# Designing a nanobody against a HicA family toxin

The target, a type II toxin-antitoxin system HicA family toxin from Candidatus Marinimicrobia: MSKRDKRLEEWKSNPKPVTNWGTVESDLIYYGFEIDKSGGGSHFQISHHLLIDQGGYGANGEFTIAVKNGRTIKRWALADIVQAIELIERKQNETE

The starting binder, a nanobody of 125 residues: QVQLVESGGGSVQAGGSLRLSCAASGSSRPLIIMGWFRQAPGKEREGVAALNSGDGSTYYADSVKGRFTVSLDNAKNTVYLQMNSLKPEDTALYYCAAVYGPLLKPLARGLYKYWGQGTQVTVSA

This is the structural model for those sequences.
């Protein structure tokens, strides 16, 4: 089990995880997400092509997360990221 | 913007060989999975071979195992498909495909984001 796999499992089970943005950003890039920071501040738009046409995401497979001071991710933002990764994994398992 | 350009298609007699190339450009970071797909007239596009550039893993459809080899030239950002012992049923339009993240099913076409225009392979009996 890779460090990323262990980290994802910790995020799923920990009700109040504390994780810095640098680690999360690295994992998002690894999982194939695109990150748009041009929104001017603490809100980043995260997208993935497998999230297109999925409920709860924008037309381009996007959602927004808050990153405090460019460093800190809050519990609900991390939960949104975990949900997105799980949906992508489920979609991959269901795709033939 | 990512662009994939295939080349190397053509006509060959059964039992012959061809080597396809796919040059990738415009990517801001390494494309992790690169694969080859094919579509014969009236059929769905099917996965043929794929390579994970991060760990070197390769994947093949059962119908081409032992005959086709996928490889990567990192310096040229180019993936190749060496096709040996070609059969008439290998006749199809061959597409290169790619995506940034790892895939659970590298031969599933629905998981890929970037696609080339295709190069025709025709194998005569």
């Amino acid at each position: 089990m890779s460090k990323r796999d262990k980290r994802l499992e910790e995020w799923k089970s920990n009700p109040k995880p504390v994780t810095n943005w640098g680690t999360v950003e690295s994992d998002l890039i690894y999982y194939g997400f695109e990150i748009d920071k041009s929104g001017g501040g603490s809100h980043f738009q995260i997208s993935h092509h497998l999230l297109i046409d999925q409920g709860g995401y924008g037309a381009n497979g996007e959602f927004t997360i808050a990153v405090k001071n460019g460093r800190t991710i809050k519990r609900w933002a991390l939960a949104d990221i975990v949900q997105a990764i799980e949906l992508i994994e489920r979609k991959q398992n269901e795709t033939e | 913007q990512v662009q994939l350009v295939e080349s190397g298609g053509g006509s060959v007699q059964a039992g012959g060989s061809l080597r396809l190339s796919c040059a990738a450009s415009g990517s801001s970071r390494p494309l992790i999975i690169m694969g080859w797909f094919r579509q014969a007239p009236g059929k769905e596009r099917e996965g043929v071979a794929a390579l994970n550039s991060g760990d070197g893993s390769t994947y093949y459809a059962d119908s081409v195992k032992g005959r086709f080899t996928v490889s990567l030239d990192n310096a040229k950002n180019t993936v190749y498909l060496q096709m040996n012992s070609l059969k008439p049923e290998d006749t199809a339009l061959y597409y290169c495909a790619a995506v940034y993240g790892p895939l659970l099913k590298p031969l599933a076409r629905g998981l890929y984001k970037y696609w080339g225009q295709g190069t025709q392979v025709t194998v005569s009996a």

The site includes target helix residues I29, Y30, H49, L50, Q92 and N93, strand residue E34, and loop residues F33, T95 and E96. The binder reaches it through its CDR1 and CDR3 loops. Numbering runs sequentially along each chain, without an antibody scheme.

All structures and binding effects here are computed, and would need experiments to confirm them. Every replacement is in the binder, and each design is compared with the parent sequence, the best one so far.

## Design 1: R29Q, L104I and A108V

In CDR1, R29 packs against target I29 and hydrogen-bonds to the target F33 backbone. In CDR3, L104 contacts target Q92, while A108 grazes target T95 and E96. What do R29Q, L104I and A108V do together?

Prediction: The design is favored by the calculation and becomes the parent sequence. Q29 keeps the hydrogen bond but loses the packing, I104 still holds target Q92, and V108 rests against target T95 and E96. Binder Y100 now packs against target G32 and E34, and the binder P102 backbone bonds to target Q92. A closer CDR3 fit is a plausible reason.

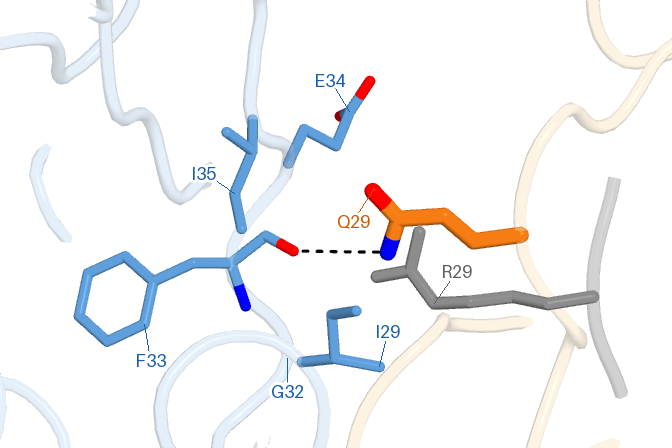
Binder R29Q beside target I29, G32, F33, E34 and I35, with the old side chain gray, the new one orange and target residues blue. These views use one predicted model apiece and draw its polar contacts as dashes; the description keeps to bonds found in a majority of the models.

## Design 2: Y100A, L103I and L111M

Y100 lies against target G32 and E34, and L103 brushes target Q92. L111 packs against target L50, Q92 and T95, and its backbone hydrogen-bonds to target H49. How do Y100A, L103I and L111M compare?

Prediction: They come out behind. I103 gains packing on target Q92, but A100 hardly reaches the target and M111 loses target H49 and L50. Those losses probably outweigh the gain.

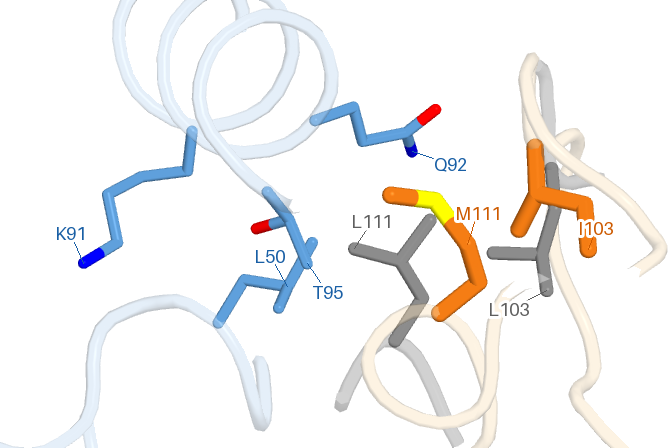
L111M and L103I with target L50, K91, Q92 and T95.

## Design 3: I33T, G54D and G110L

Neither I33 in CDR1 nor G54 in CDR2 has a steady target contact, and G110 in CDR3 skims target L50 and T95. What follows from I33T, G54D and G110L?

Prediction: This design comes out ahead, and all three replacements are carried forward. D54 forms a salt bridge with target R4 and packs against target Y30. L110 packs against target T95, binder Q29 meets target I29, and T33 stays out of contact. The charge pair and added packing may both help, though their effects cannot be separated.

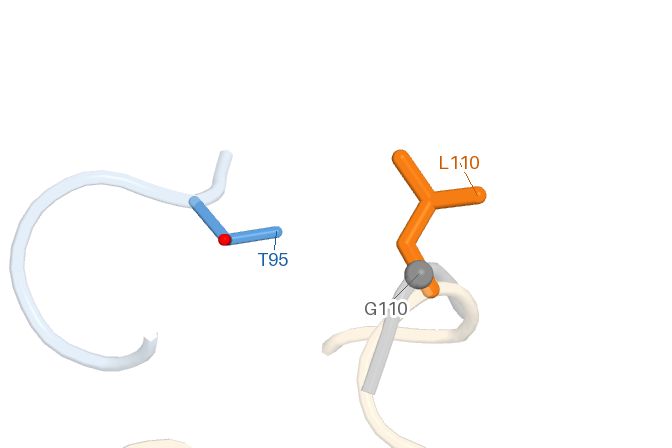
G110L next to target T95.

## Design 4: L103F, I104N and L110F

L103 touches target Q92 lightly, I104 packs against it and bonds to it through the backbone, and L110 rests on target T95. How does CDR3 respond to L103F, I104N and L110F?

Prediction: The calculation strongly disfavors the design and finds no reliable binding arrangement. Two bulky rings may crowd the loop, or polar asparagine may pack poorly.

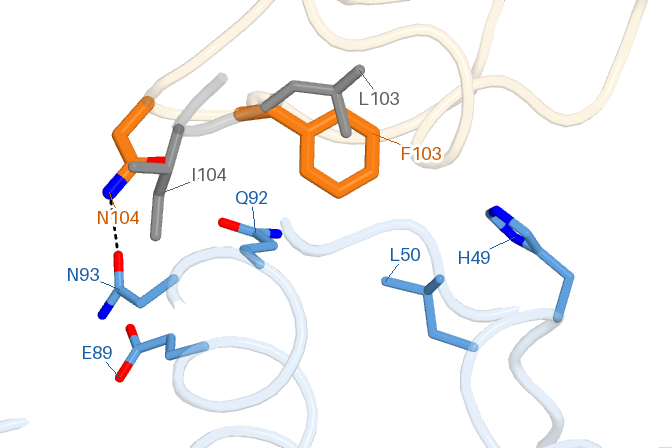
I104N and L103F near target H49, L50, E89, Q92 and N93.

## Design 5: V99A

V99 in CDR3 packs against target H49. What happens when V99A removes two methyl groups?

Prediction: The design comes out about level, and the parent sequence keeps valine. A99 only grazes target H49, which suggests that this packing contributes little.

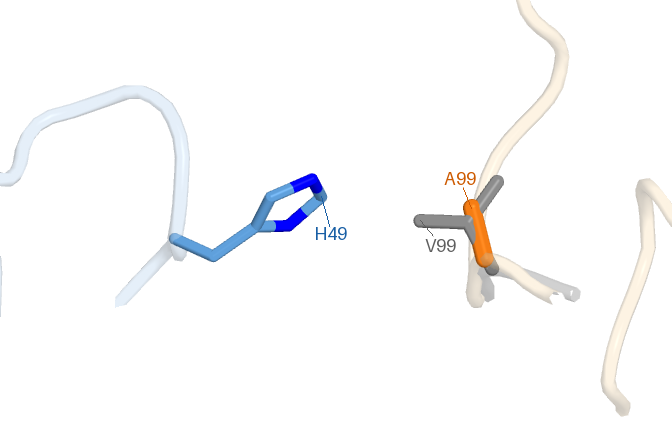
V99A beside target H49.

## Design 6: L111I

L111 sits against target L50, Q92 and T95, with a backbone bond to target H49. What is the effect of L111I, which keeps the size but moves the branch?

Prediction: The design falls far behind, with no dependable placement on the target. Isoleucine is as hydrophobic as leucine but branches next to the backbone, so shape seems to matter here.

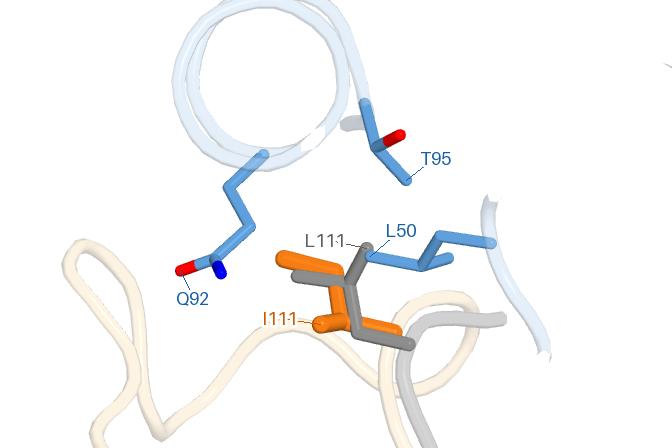
L111I among target L50, Q92 and T95.

## Design 7: G101F

G101 in CDR3 makes faint contact with target Y30, Y31 and G32. What does G101F change by adding a ring?

Prediction: It is heavily disfavored, and the modelled complex becomes uncertain. A large side chain may disturb the loop's close approach, or the loop may need backbone angles that suit glycine.

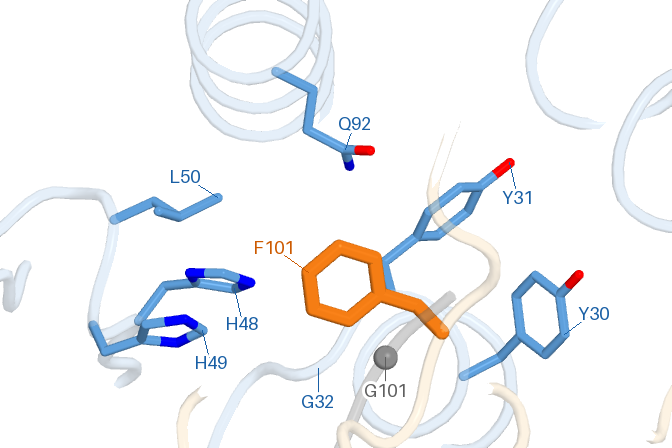
G101F with target Y30, Y31, G32, H48, H49, L50 and Q92.

## Design 8: P102T, L111S and K113E

P102 packs against target Y30 and Y31, and L111 against target L50, Q92 and T95. K113 forms a salt bridge with target E34 and leans on target H49. Where do P102T, L111S and K113E leave the design?

Prediction: It ends up far behind, without a trustworthy structure. Likely causes include losing proline's rigidity, losing leucine's bulk and placing a negative charge near target E34.

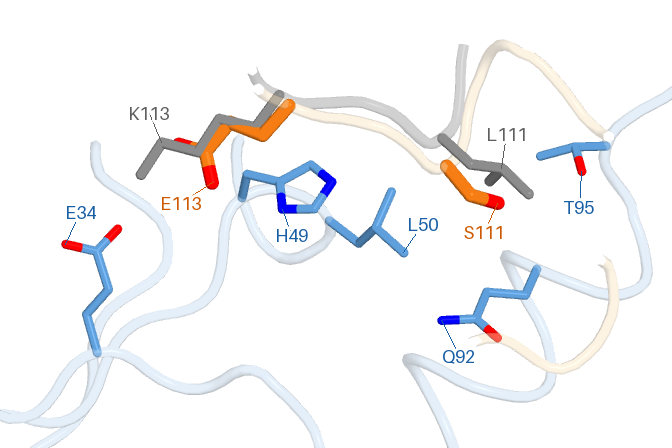
L111S and K113E with target E34, H49, L50, Q92 and T95.

## Design 9: I32V, I104M and L111A

Binder I32 in CDR1 brushes target Y30, I104 holds target Q92, and L111 spans target H49, L50, Q92 and T95. How do I32V, I104M and L111A fare?

Prediction: The calculation disfavors them by a wide margin and cannot place the binder with confidence. Losing most of the L111 side chain is a reasonable suspect, though the other replacements may contribute.

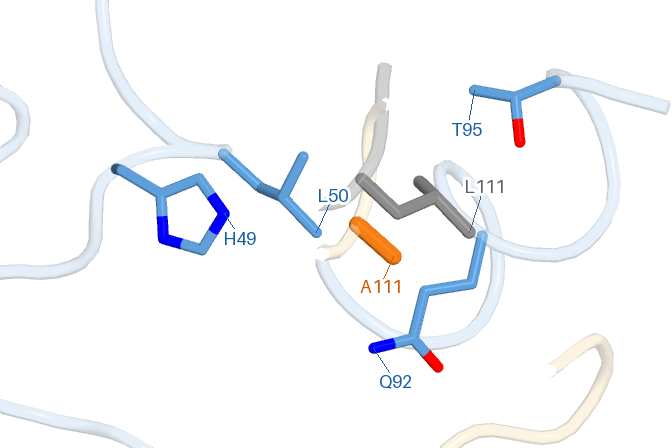
L111A beside target H49, L50, Q92 and T95.

## Design 10: Q29R, Y100F and I104L

Q29 contacts target I29, E34 and the F33 backbone. Y100 packs against target G32 and E34, and I104 contacts target Q92. What comes of Y100F alongside the reversions Q29R and I104L?

Prediction: The combination comes out behind. R29 keeps the same contacts, L104 adds target E89, and binder I32 packs against target Y30. F100, however, only skims target Y30 and G32, so weaker packing there may explain the decline.

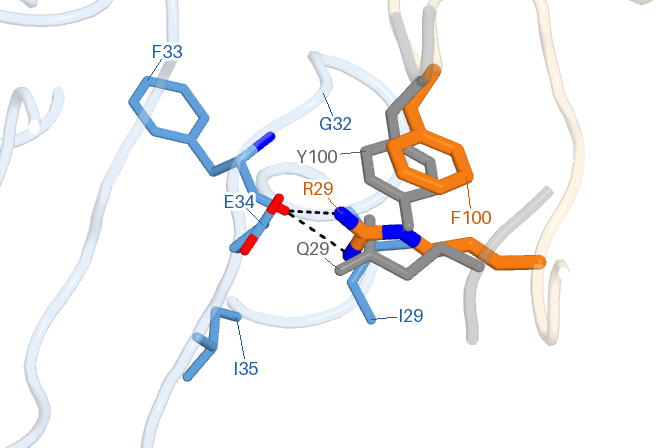
Q29R and Y100F with target I29, G32, F33, E34 and I35.

## Design 11: P30A, G101E and L110T

Binder P30 in CDR1 grazes target I29, G101 lies near target Y30, Y31 and G32, and L110 packs against target T95. What do P30A, G101E and L110T produce?

Prediction: This design is strongly disfavored. E101 packs against target Y31 and G32 and hydrogen-bonds to target H48 and H49, but A30 and T110 have little or no contact. Binder Q29 loses its hydrogen bond, D54 its packing on target Y30, and Y100 its packing on target G32. Accommodating glutamate may displace these neighbors.

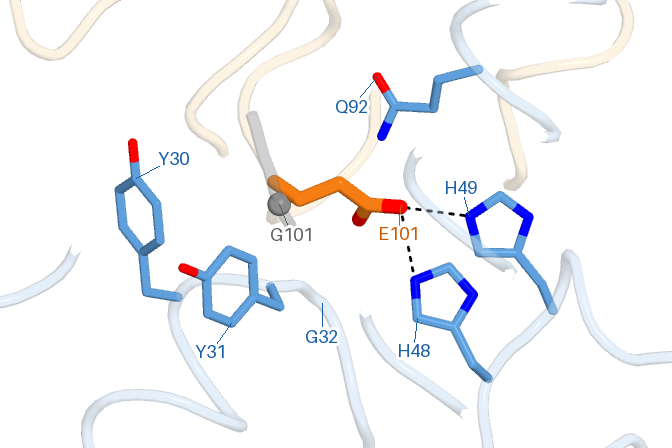
G101E among target Y30, Y31, G32, H48, H49 and Q92.

## Design 12: Y114F

Y114 in CDR3 has only slight contact with target E34. What happens when Y114F removes its hydroxyl?

Prediction: The replacement is favored and joins the parent sequence. F114 has no steady target contact, while binder I32 now packs against target Y30. The effect may be indirect, since the contacts at position 114 do not explain it.

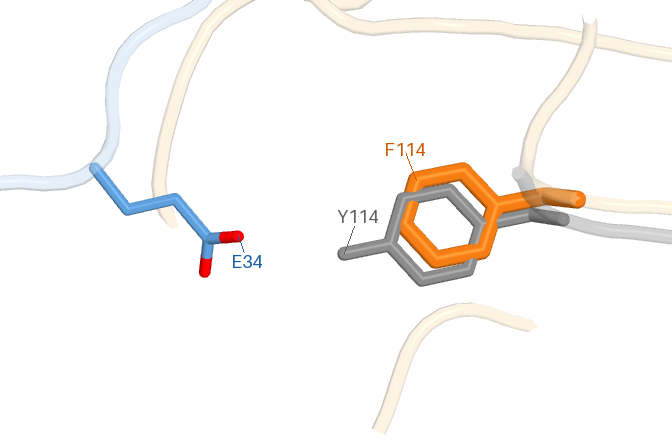
Y114F near target E34.

## Design 13: P30G, I104W and L111V

Binder P30 brushes target I29, I104 now packs against target E89 and Q92, and L111 contacts target H49, L50, Q92 and T95. How do P30G, I104W and L111V affect the fit?

Prediction: The design trails far behind, and no convincing complex emerges. Valine shares isoleucine's early branch and may fit position 111 poorly. Tryptophan's bulk and glycine's flexibility could add to the problem.

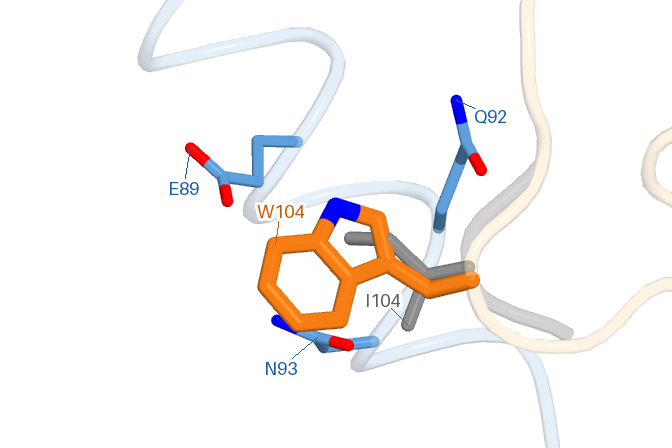
I104W beside target E89, Q92 and N93.

## Design 14: Y100F, L110I and L111T

Y100 rests on target G32 and E34, L110 on target T95, and L111 on target L50, Q92 and T95. What results from Y100F, L110I and L111T?

Prediction: They are disfavored by a large margin. F100 and I110 preserve their contacts. T111 keeps the backbone bond to target H49 but loses all three packing partners, suggesting that this bond alone is not enough.

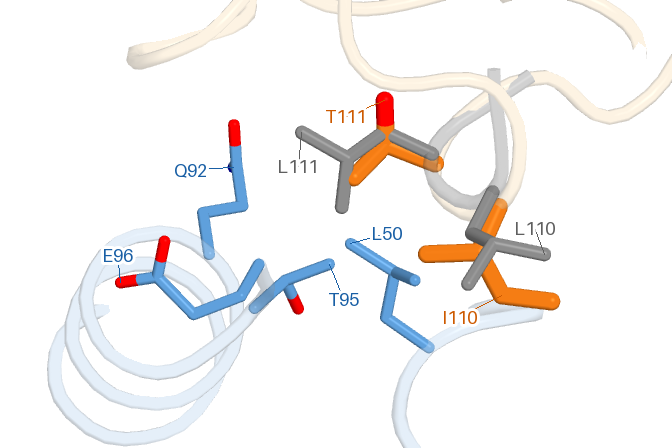
L111T and L110I with target L50, Q92, T95 and E96.

## Design 15: Y100I

The Y100 side chain covers target G32 and E34. How does Y100I, with its smaller aliphatic group, compare?

Prediction: It comes out far behind. I100 packs against the same residues, but binder I32 and D54 both lose their packing on target Y30. Tyrosine's full shape may help position the surrounding loops.

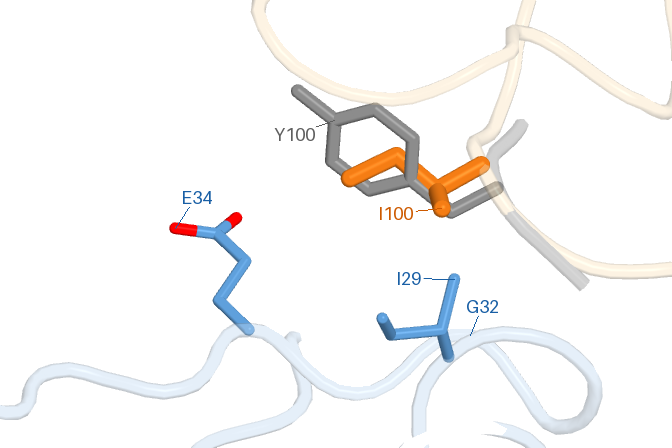
Y100I with target I29, G32 and E34.

## Design 16: P30R, L103I and I104T

Binder P30 and L103 lightly touch target I29 and Q92, respectively, while I104 packs against target E89 and Q92. What do P30R, L103I and I104T bring?

Prediction: The calculation puts the design well behind its parent sequence, by a wide margin. R30 finds no steady partner, I103 packs against target Q92, and T104 trades target E89 for a hydrogen bond to target N93. Binder I32, P102 and V108 lose packing on target Y30, Y31 and T95, respectively. These scattered losses probably outweigh the new bond.

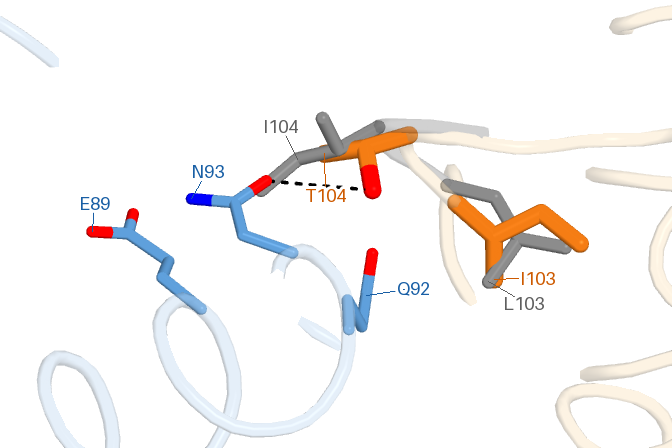
I104T and L103I beside target E89, Q92 and N93.

## Design 17: Q29Y, K105Q and V108N

Q29 bonds to the target F33 backbone. K105 bonds to the backbones of target N93 and T95 and packs against N93, while V108 rests on target T95 and E96. What is the effect of Q29Y, K105Q and V108N?

Prediction: The set is disfavored. Y29 packs against target I29 and E34 and bonds to the target I35 backbone. Q105 bonds to the backbones of target Q92 and T95, and N108 to that of T95. Packing disappears at both positions, and binder P102 loses target Y31. The rearranged hydrogen bonds apparently do not compensate.

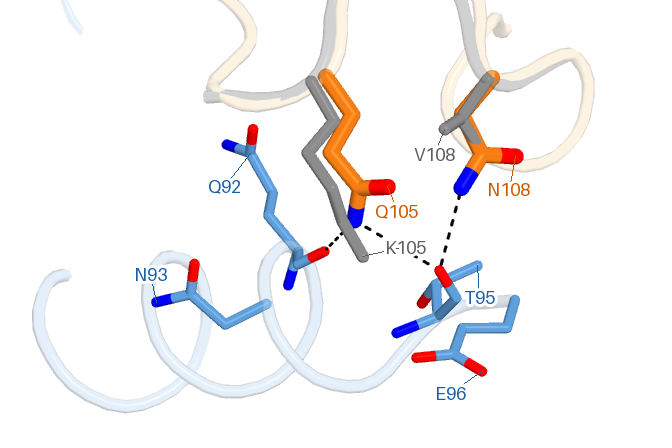
K105Q and V108N with target Q92, N93, T95 and E96.

## Design 18: V99L, Y100N and P102M

V99 now just brushes target H49, and Y100 packs against target G32 and E34. P102 packs against target Y30 and Y31, with a backbone bond to target Q92. How do V99L, Y100N and P102M fare?

Prediction: They come out far behind. L99 packs against target H49, M102 adds a backbone bond with target Y30, and binder P30 and N52 gain contacts with target I29 and Y30, respectively. However, N100 makes only faint contact, and binder L111 loses target H49 and L50. CDR3 may have shifted at the expense of these anchors.

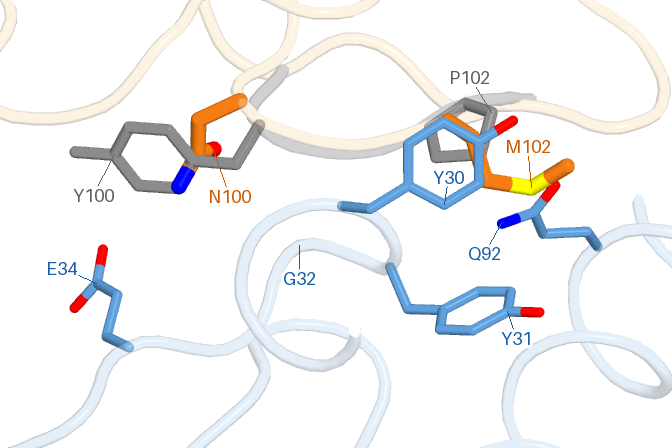
P102M and Y100N with target Y30, Y31, G32, E34 and Q92.

## The best design

Design 12 is the best overall and comes out far ahead of the starting binder in the prediction, with a confidently modelled interface. It carries R29Q, I33T, G54D, L104I, A108V, G110L and Y114F.

Its sequence: QVQLVESGGGSVQAGGSLRLSCAASGSSQPLITMGWFRQAPGKEREGVAALNSDDGSTYYADSVKGRFTVSLDNAKNTVYLQMNSLKPEDTALYYCAAVYGPLIKPLVRLLYKFWGQGTQVTVSA

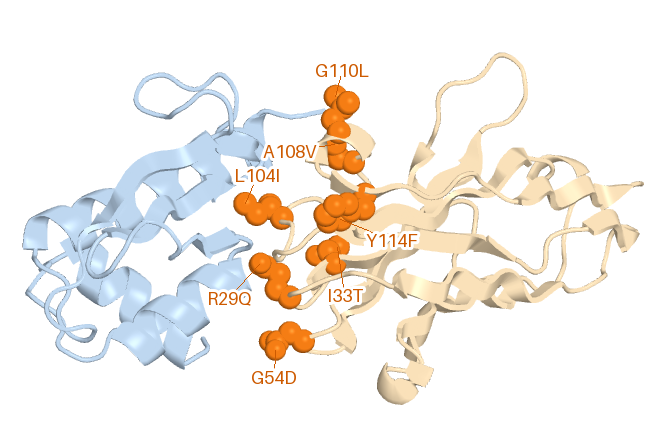
The whole final complex, with the target pale blue, the binder pale orange and side chains that differ from the start as orange spheres.

## What this target wants from a binder

The predictions favor a CDR3 that keeps three residues: leucine at 111 against target L50, Q92 and T95, tyrosine at 100 over target G32 and E34, and glycine at 101. Every design that alters one of them falls behind, and a single replacement at each is enough to cause a large decline.

Around this core, the favored binder has proline at 102 against target Y30 and Y31, and aliphatic side chains at 104, 108 and 110 along target E89, Q92, T95 and E96. K105 bonds to the target backbone, as does Q29. Binder D54 pairs with target R4 and K113 with target E34, while binder I32 and D54 pack against target Y30. Support for these choices is less direct because they change only in groups. Phenylalanine is favored over tyrosine at 114, and alanine is tolerated at 99.

The predictions argue against branching next to the backbone at 111, adding bulk at 101, replacing the tyrosine at 100, and giving up established packing to gain hydrogen bonds.